# Fitting a Minibinder to an N-Acetyltransferase

How does a small protein hold on to a surface where greasy side chains sit among charged and polar ones? It has to bury the first kind without depriving the second of partners. Here that surface is a largely helical site on an N-acetyltransferase from Streptomycetaceae, and the binder has 65 residues.

Target sequence: MLIRDAVVGDGPALARVHFDAWHVGYAGLMPQGLLDATTMERRTVSWQLTLSGERTLRENILVAEVNGTPLGFAHTGPGRDADADGAGELWALNVAPSQWGSGLASTLVRTAHDVLRRGGFDRATLWVLTGNARARRFYERHGWSPDGVAREETIRGFTIPELRYTLDLRLT

Starting binder: DIARGVDVYIDFSPDQFKIPEAFSAKVRVYFDADNDFKKFEILSASPGAKGRKIRLRDLLYALEF

Predicted complex (target, then binder):
Amino acid sequence: MLIRDAVVGDGPALARVHFDAWHVGYAGLMPQGLLDATTMERRTVSWQLTLSGERTLRENILVAEVNGTPLGFAHTGPGRDADADGAGELWALNVAPSQWGSGLASTLVRTAHDVLRRGGFDRATLWVLTGNARARRFYERHGWSPDGVAREETIRGFTIPELRYTLDLRLT
Amino acid sequence: DIARGVDVYIDFSPDQFKIPEAFSAKVRVYFDADNDFKKFEILSASPGAKGRKIRLRDLLYALEF
Repeated sequence: MLIRDAVVGDGPALARVHFDAWHVGYAGLMPQGLLDATTMERRTVSWQLTLSGERTLRENILVAEVNGTPLGFAHTGPGRDADADGAGELWALNVAPSQWGSGLASTLVRTAHDVLRRGGFDRATLWVLTGNARARRFYERHGWSPDGVAREETIRGFTIPELRYTLDLRLT
Repeated sequence: DIARGVDVYIDFSPDQFKIPEAFSAKVRVYFDADNDFKKFEILSASPGAKGRKIRLRDLLYALEF
């Protein structure tokens, strides 16, 4: 297993990871209409744009490889919430369903913590789907805890309830 | 140099984008031979888009979902 920075050629592979993780992991947790609208084509264009676009200062995209195949990613950067107050944020973490329970996600999130810490952040936040008990337990095992903030994100007309989690990067 | 264009249909909902009226657009996204993004253009848009500039970050956000 290798963790590395994303390169522009990773777009199709990361789109596959993102698509599969969403469609397997969010079945029954997100509105089906949103899942159906989130096609491989849209994921691929989205990743190609992301990888070729300018990144903000302290933004990083990590790729987890298994035998040369990208099977996980983490996207980190500055906090995007109005009350971020200089915090960092884990913008996304996804692992191919074939690698769930393999330790890939744990290695990836620990690497993301190191990258956020080296970027100069003292704390970080993330948003997790309220009904996703598996993801919430995973983040809690890695030192994250709810900070009491909740939101209902409206995505393409669908309501997505989420909870914010926080991590003190000085203590990890 | 541009090697290909991909057409995508994007819906911009009021709540997601903090806009007064929903609109849609057909957008062409251009890539070079290495799949690096080069530019995009709005091929058509519904009337709710009048006077509104679509930025690259808006496109990225719309395509995430």

All structures and binding effects here are computed rather than measured, so they may be mistaken. Each binder mutant is compared with the template, meaning the best design so far.

## Leu60→Gln and Phe65→Val

Q: Would we regret ordering Leu60→Gln with Phe65→Val?

A: Not really; predicted binding is about unchanged, and the template stays. At the binder's tail, valine keeps target Ile155 but loses Trp22, Thr38 and Arg156. In its helix, Gln60 keeps target Leu49 but loses Thr50. New contacts, including binder Leu63 against target Val45, may compensate.

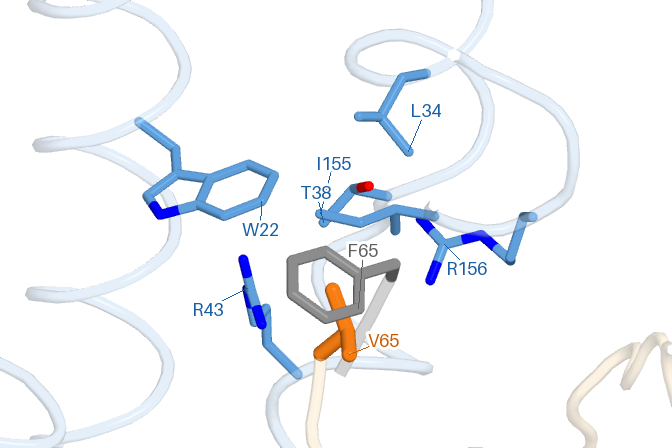
Phe65→Val, with the old side chain gray, the new one orange, and target residues including Trp22, Ile155 and Arg156 blue. Here and below, any dashes link polar atoms that lie close in one sampled model; the text follows the consensus of the predictions, so the two can differ.

## Arg4→Ser and Asp36→Trp

Q: Is Arg4→Ser with Asp36→Trp an upgrade or a downgrade?

A: A predicted downgrade. In the template, first-strand Arg4 hydrogen-bonds to target Gln48, while loop residue Asp36 grazes target Val8 and Ser52. The mutant cannot be placed reliably, so contacts cannot tell us which mutation hurts.

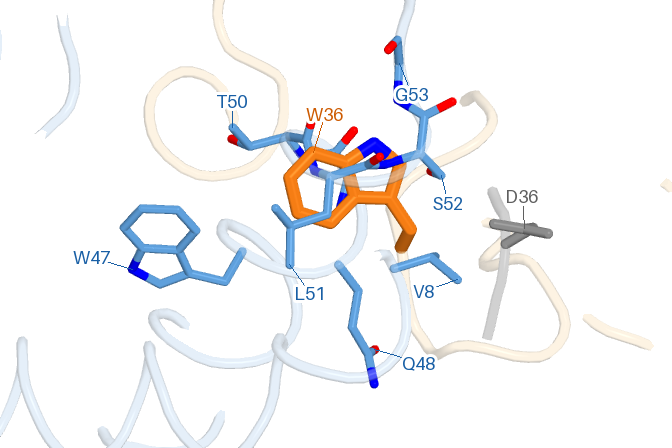
Asp36→Trp, overlaid on the template's pose, with target Val8 and Ser52.

## Leu63→Met

Q: If Leu63→Met were the only difference, would binding remain the same?

A: Yes, roughly, in the prediction. This helix position trades packing against target Arg42 for Val45 and adds a backbone hydrogen bond to Ser46, while binder Leu59 leaves target Leu49. Gains and losses seem to cancel, and leucine stays.

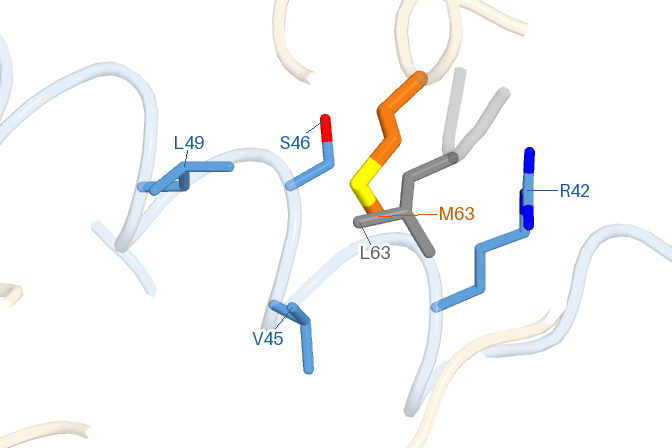
Leu63→Met with target Arg42, Val45 and Ser46.

## Asn35→Gly and Leu60→Ile

Q: Could Asn35→Gly with Leu60→Ile cost the binder some grip?

A: No, the modelled grip stays much as before, and neither mutation is kept. The binder's loop and Arg4 ease off target Gln48, and Ile60 loses target Thr50. Binder Phe31 now reaches target Leu49, perhaps offsetting this.

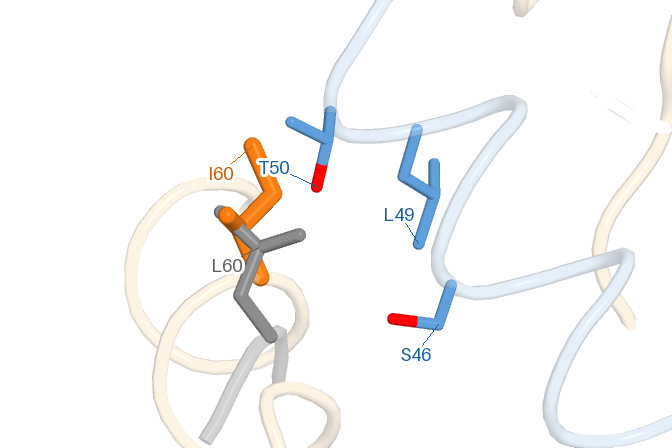
Leu60→Ile with target Ser46, Leu49 and Thr50.

## Leu59→Phe

Q: Does the Leu59→Phe mutant lose affinity?

A: Yes, predicted affinity falls. Leucine in the binder's helix rests against target Leu49, whereas the mutant has no dependable pose. A rigid ring may be too bulky here.

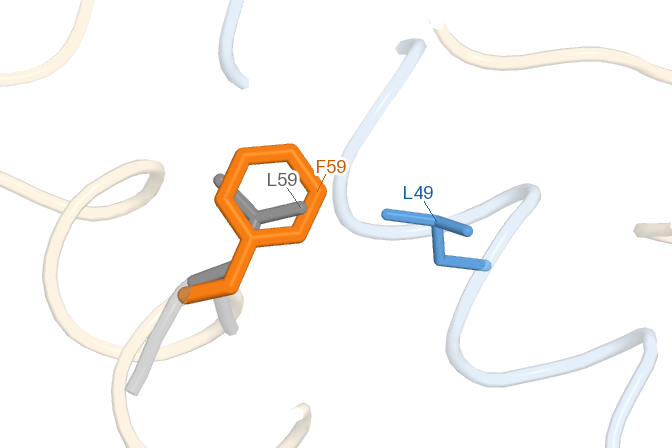
Leu59→Phe with target Leu49.

## Arg4→Thr

Q: Is Arg4→Thr something we'd regret ordering?

A: Not really; computed binding hardly moves, and the template stands. Threonine gives up the hydrogen bond to target Gln48, while binder Phe31 gains target Leu49. Arginine's bond therefore looks dispensable.

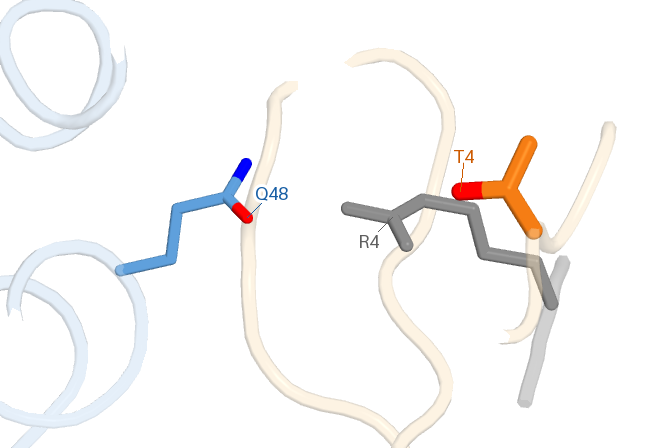
Arg4→Thr with target Gln48.

## Asn35→Ile

Q: For binding, is Asn35→Ile an upgrade or a downgrade?

A: A downgrade, by prediction. The loop's asparagine lies against target Gln48; with isoleucine, no trustworthy pose emerges. Asparagine and glycine both accept backbone turns that isoleucine resists, which could explain why the glycine mutant fares better.

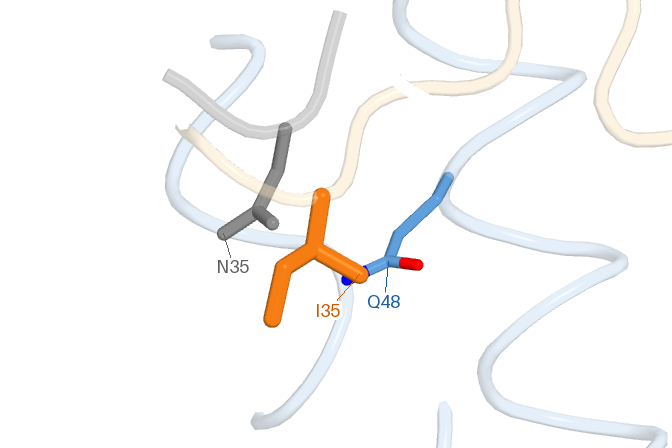
Asn35→Ile, overlaid on the template's pose, with target Gln48.

## Arg4→Lys

Q: With Arg4→Lys alone, would binding remain the same?

A: Yes, it is expected to stay about level, so arginine remains. Lysine keeps the charge but loses the bond to target Gln48. Binder Phe31 gains target Leu49 and binder Asn35 gains a backbone hydrogen bond to target Ser52, possibly covering the loss.

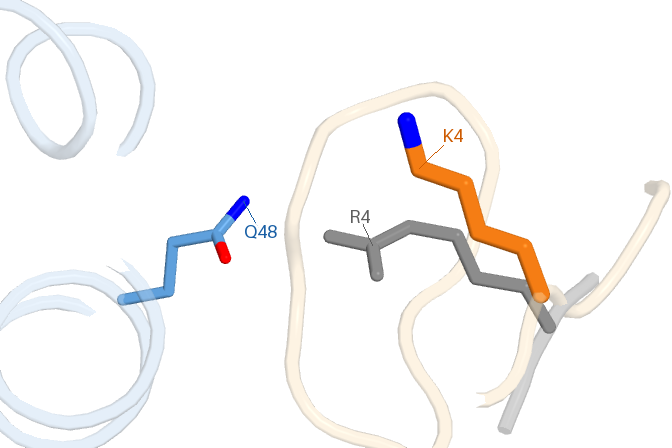
Arg4→Lys with target Gln48.

## Phe37→Ser

Q: Could Phe37→Ser cost some grip on the target?

A: Yes, the predicted grip loosens. This loop phenylalanine covers target Leu49 and makes a backbone hydrogen bond to Ser52. The mutant's placement is uncertain, but small, polar serine presumably cannot replace that hydrophobic cover.

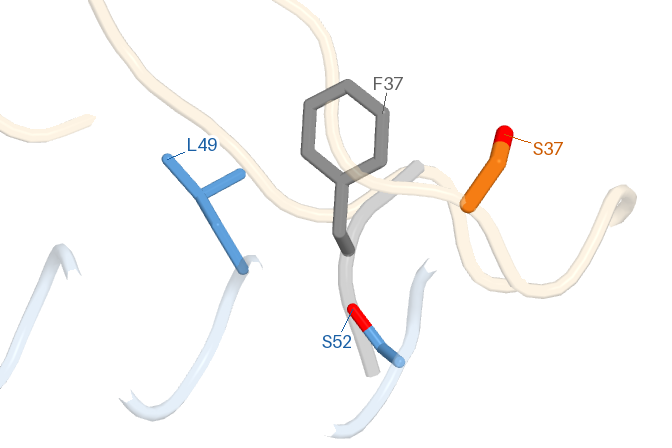
Phe37→Ser, overlaid on the template's pose, with target Leu49 and Ser52.

## Phe31→Ser and Asp36→Phe

Q: Does Phe31→Ser with Asp36→Phe lose affinity?

A: Yes, computed affinity drops. The template's second strand sets Phe31 against target Gln48, while binder Asp36 only skims the surface. Losing the strand's ring is a plausible cause, but paired mutations and an unresolved pose leave the blame open.

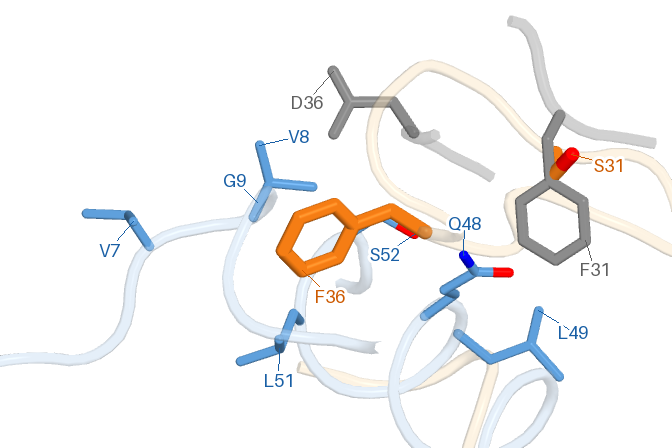
Phe31→Ser and Asp36→Phe, overlaid on the template's pose, with target Val8, Gln48, Leu49 and Ser52.

## Arg4→Tyr

Q: Would we regret ordering Arg4→Tyr?

A: No, predicted binding improves greatly, and this becomes the template. Tyrosine preserves the hydrogen bond to target Gln48, and binder Asp36 gains one to target Ser52. A rigid ring may present its bonding group more steadily than flexible arginine, while threonine and lysine make no lasting contact.

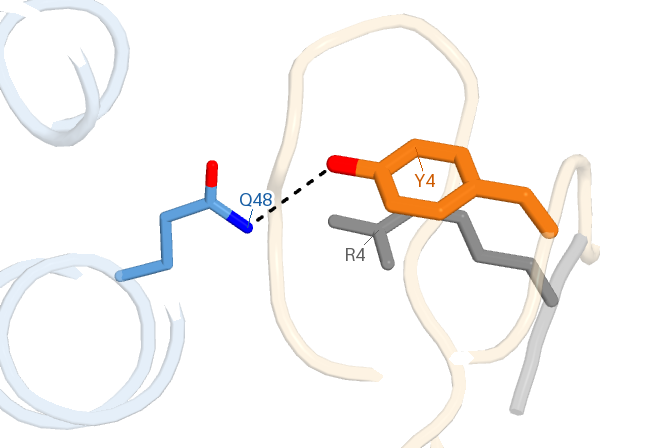
Arg4→Tyr with target Gln48.

## Asp36→Arg

Q: Is Asp36→Arg an upgrade or a downgrade?

A: A predicted upgrade, and it joins the template. The loop residue still touches target Val8 but loses its hydrogen bond to Ser52. The reversed charge or longer side chain may help; the contacts do not explain the gain.

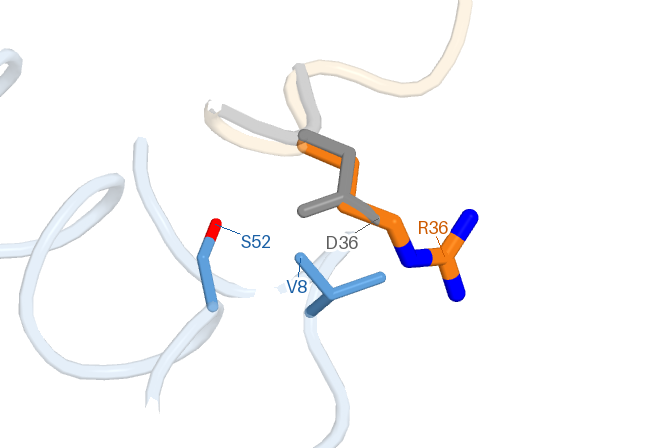
Asp36→Arg with target Val8 and Ser52.

## Leu63→Asn

Q: If Leu63→Asn were the only difference, would binding remain the same?

A: No, it is predicted to decrease. Leucine nestles against target Arg42 and Ser46, whereas asparagine merely brushes Arg80 and Glu153. The binder shifts, losing backbone hydrogen bonds to target Arg42 and Arg43. Since methionine is tolerated, this position seems to need a hydrophobic anchor.

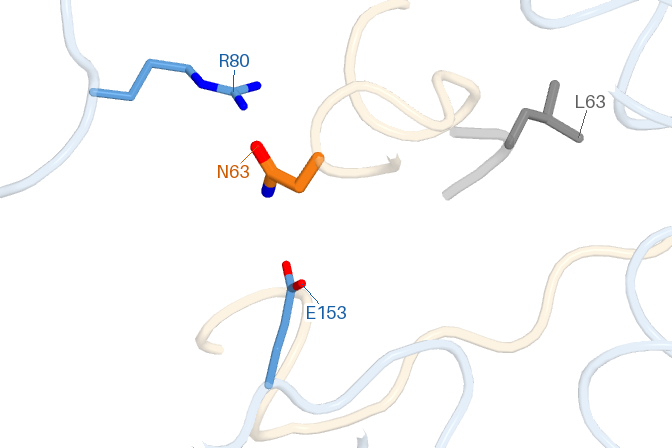
Leu63→Asn, with the old binder overlaid on the new pose, and target Arg80 and Glu153.

## Tyr9→Asp and Leu60→Ile

Q: Could Tyr9→Asp with Leu60→Ile cost the binder some grip?

A: No, the modelled grip tightens, and both carry forward. First-strand Asp9 retains the backbone hydrogen bond to target Arg42; Ile60 stays on target Leu49 and adds a backbone bond to Ser46. Binder Asp11 gains a salt bridge with target Arg156, and binder Phe31 and Leu56 close onto target Leu49. Charge pairing and packing may both contribute, but neither mutation is tested alone.

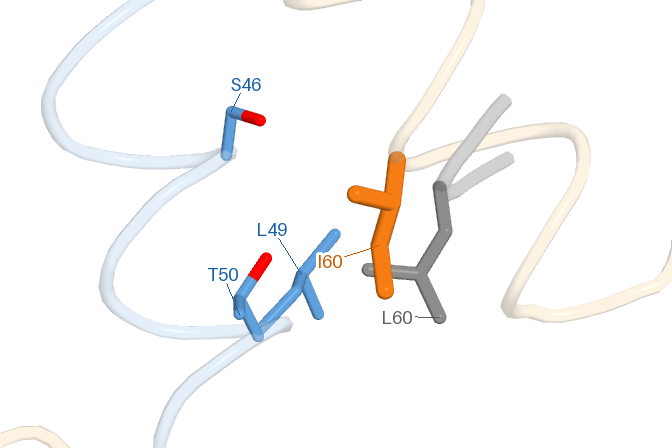
Leu60→Ile with target Ser46, Leu49 and Thr50.

## Gln16→Leu and Asn35→Ile

Q: Does Gln16→Leu with Asn35→Ile lose affinity?

A: Yes, predicted affinity falls sharply. Binder loop position 16 has only glancing contact either way. Ile35 keeps target Gln48 and adds a backbone bond to Ser52, but binder Val6 and Phe31 lose target Glu41 and Val45, respectively. Asn35→Ile is suspect given its result alone, though Gln16→Leu may contribute.

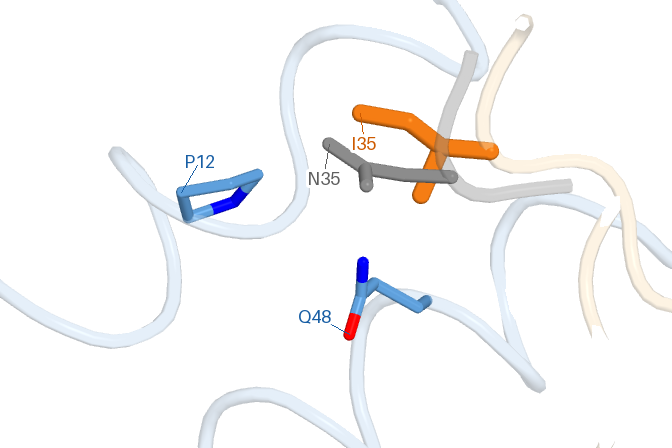
Asn35→Ile with target Pro12 and Gln48.

## Phe31→Asn

Q: Is Phe31→Asn something we'd regret ordering?

A: Probably; predicted binding gets far worse. Phenylalanine spans target Val45, Gln48 and Leu49, while asparagine scarcely reaches Gln48. Binder Val29 and Asn35 also lose contacts, suggesting that the ring supports its neighbours' packing.

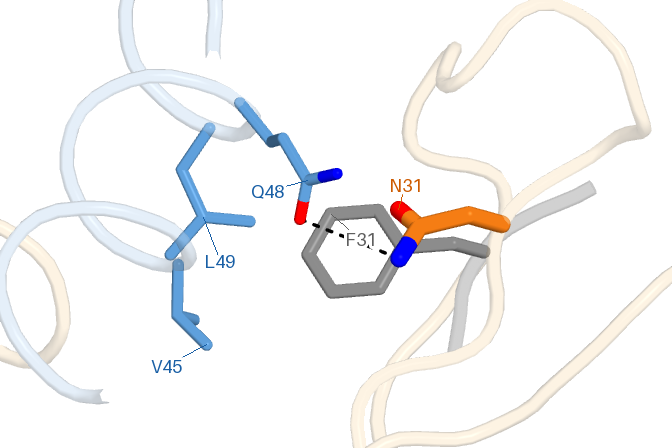
Phe31→Asn with target Val45, Gln48 and Leu49.

## What the target wants

The best-ranked design carries Arg4→Tyr, Tyr9→Asp, Asp36→Arg and Leu60→Ile. Its interface is confidently modelled, and it is predicted to bind far better than the start.

Final binder: DIAYGVDVDIDFSPDQFKIPEAFSAKVRVYFDADNRFKKFEILSASPGAKGRKIRLRDLIYALEF

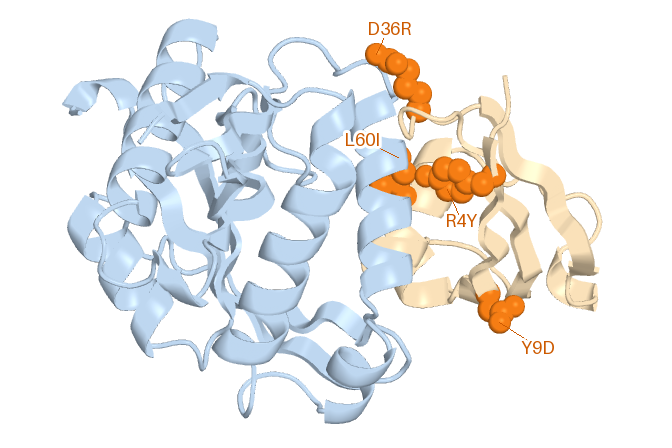
The final complex, with the target pale blue, the binder pale orange, and side chains that differ from the start as orange spheres.

The predictions favor hydrophobic cover over target Val45 and Leu49: phenylalanine at binder positions 31 and 37, leucine at 59, and leucine or methionine at 63. Around that patch, they favor binder Tyr4 bonding to target Gln48, binder Arg36 beside target Val8, and binder Asp9 and Ile60 as a pair. Backbone hydrogen bonds to target Arg42 and a salt bridge to Arg156 accompany this packing.

They disfavor small polar side chains at binder positions 31, 37 and 63, phenylalanine at 59, and isoleucine at 35, where asparagine appears to suit the loop.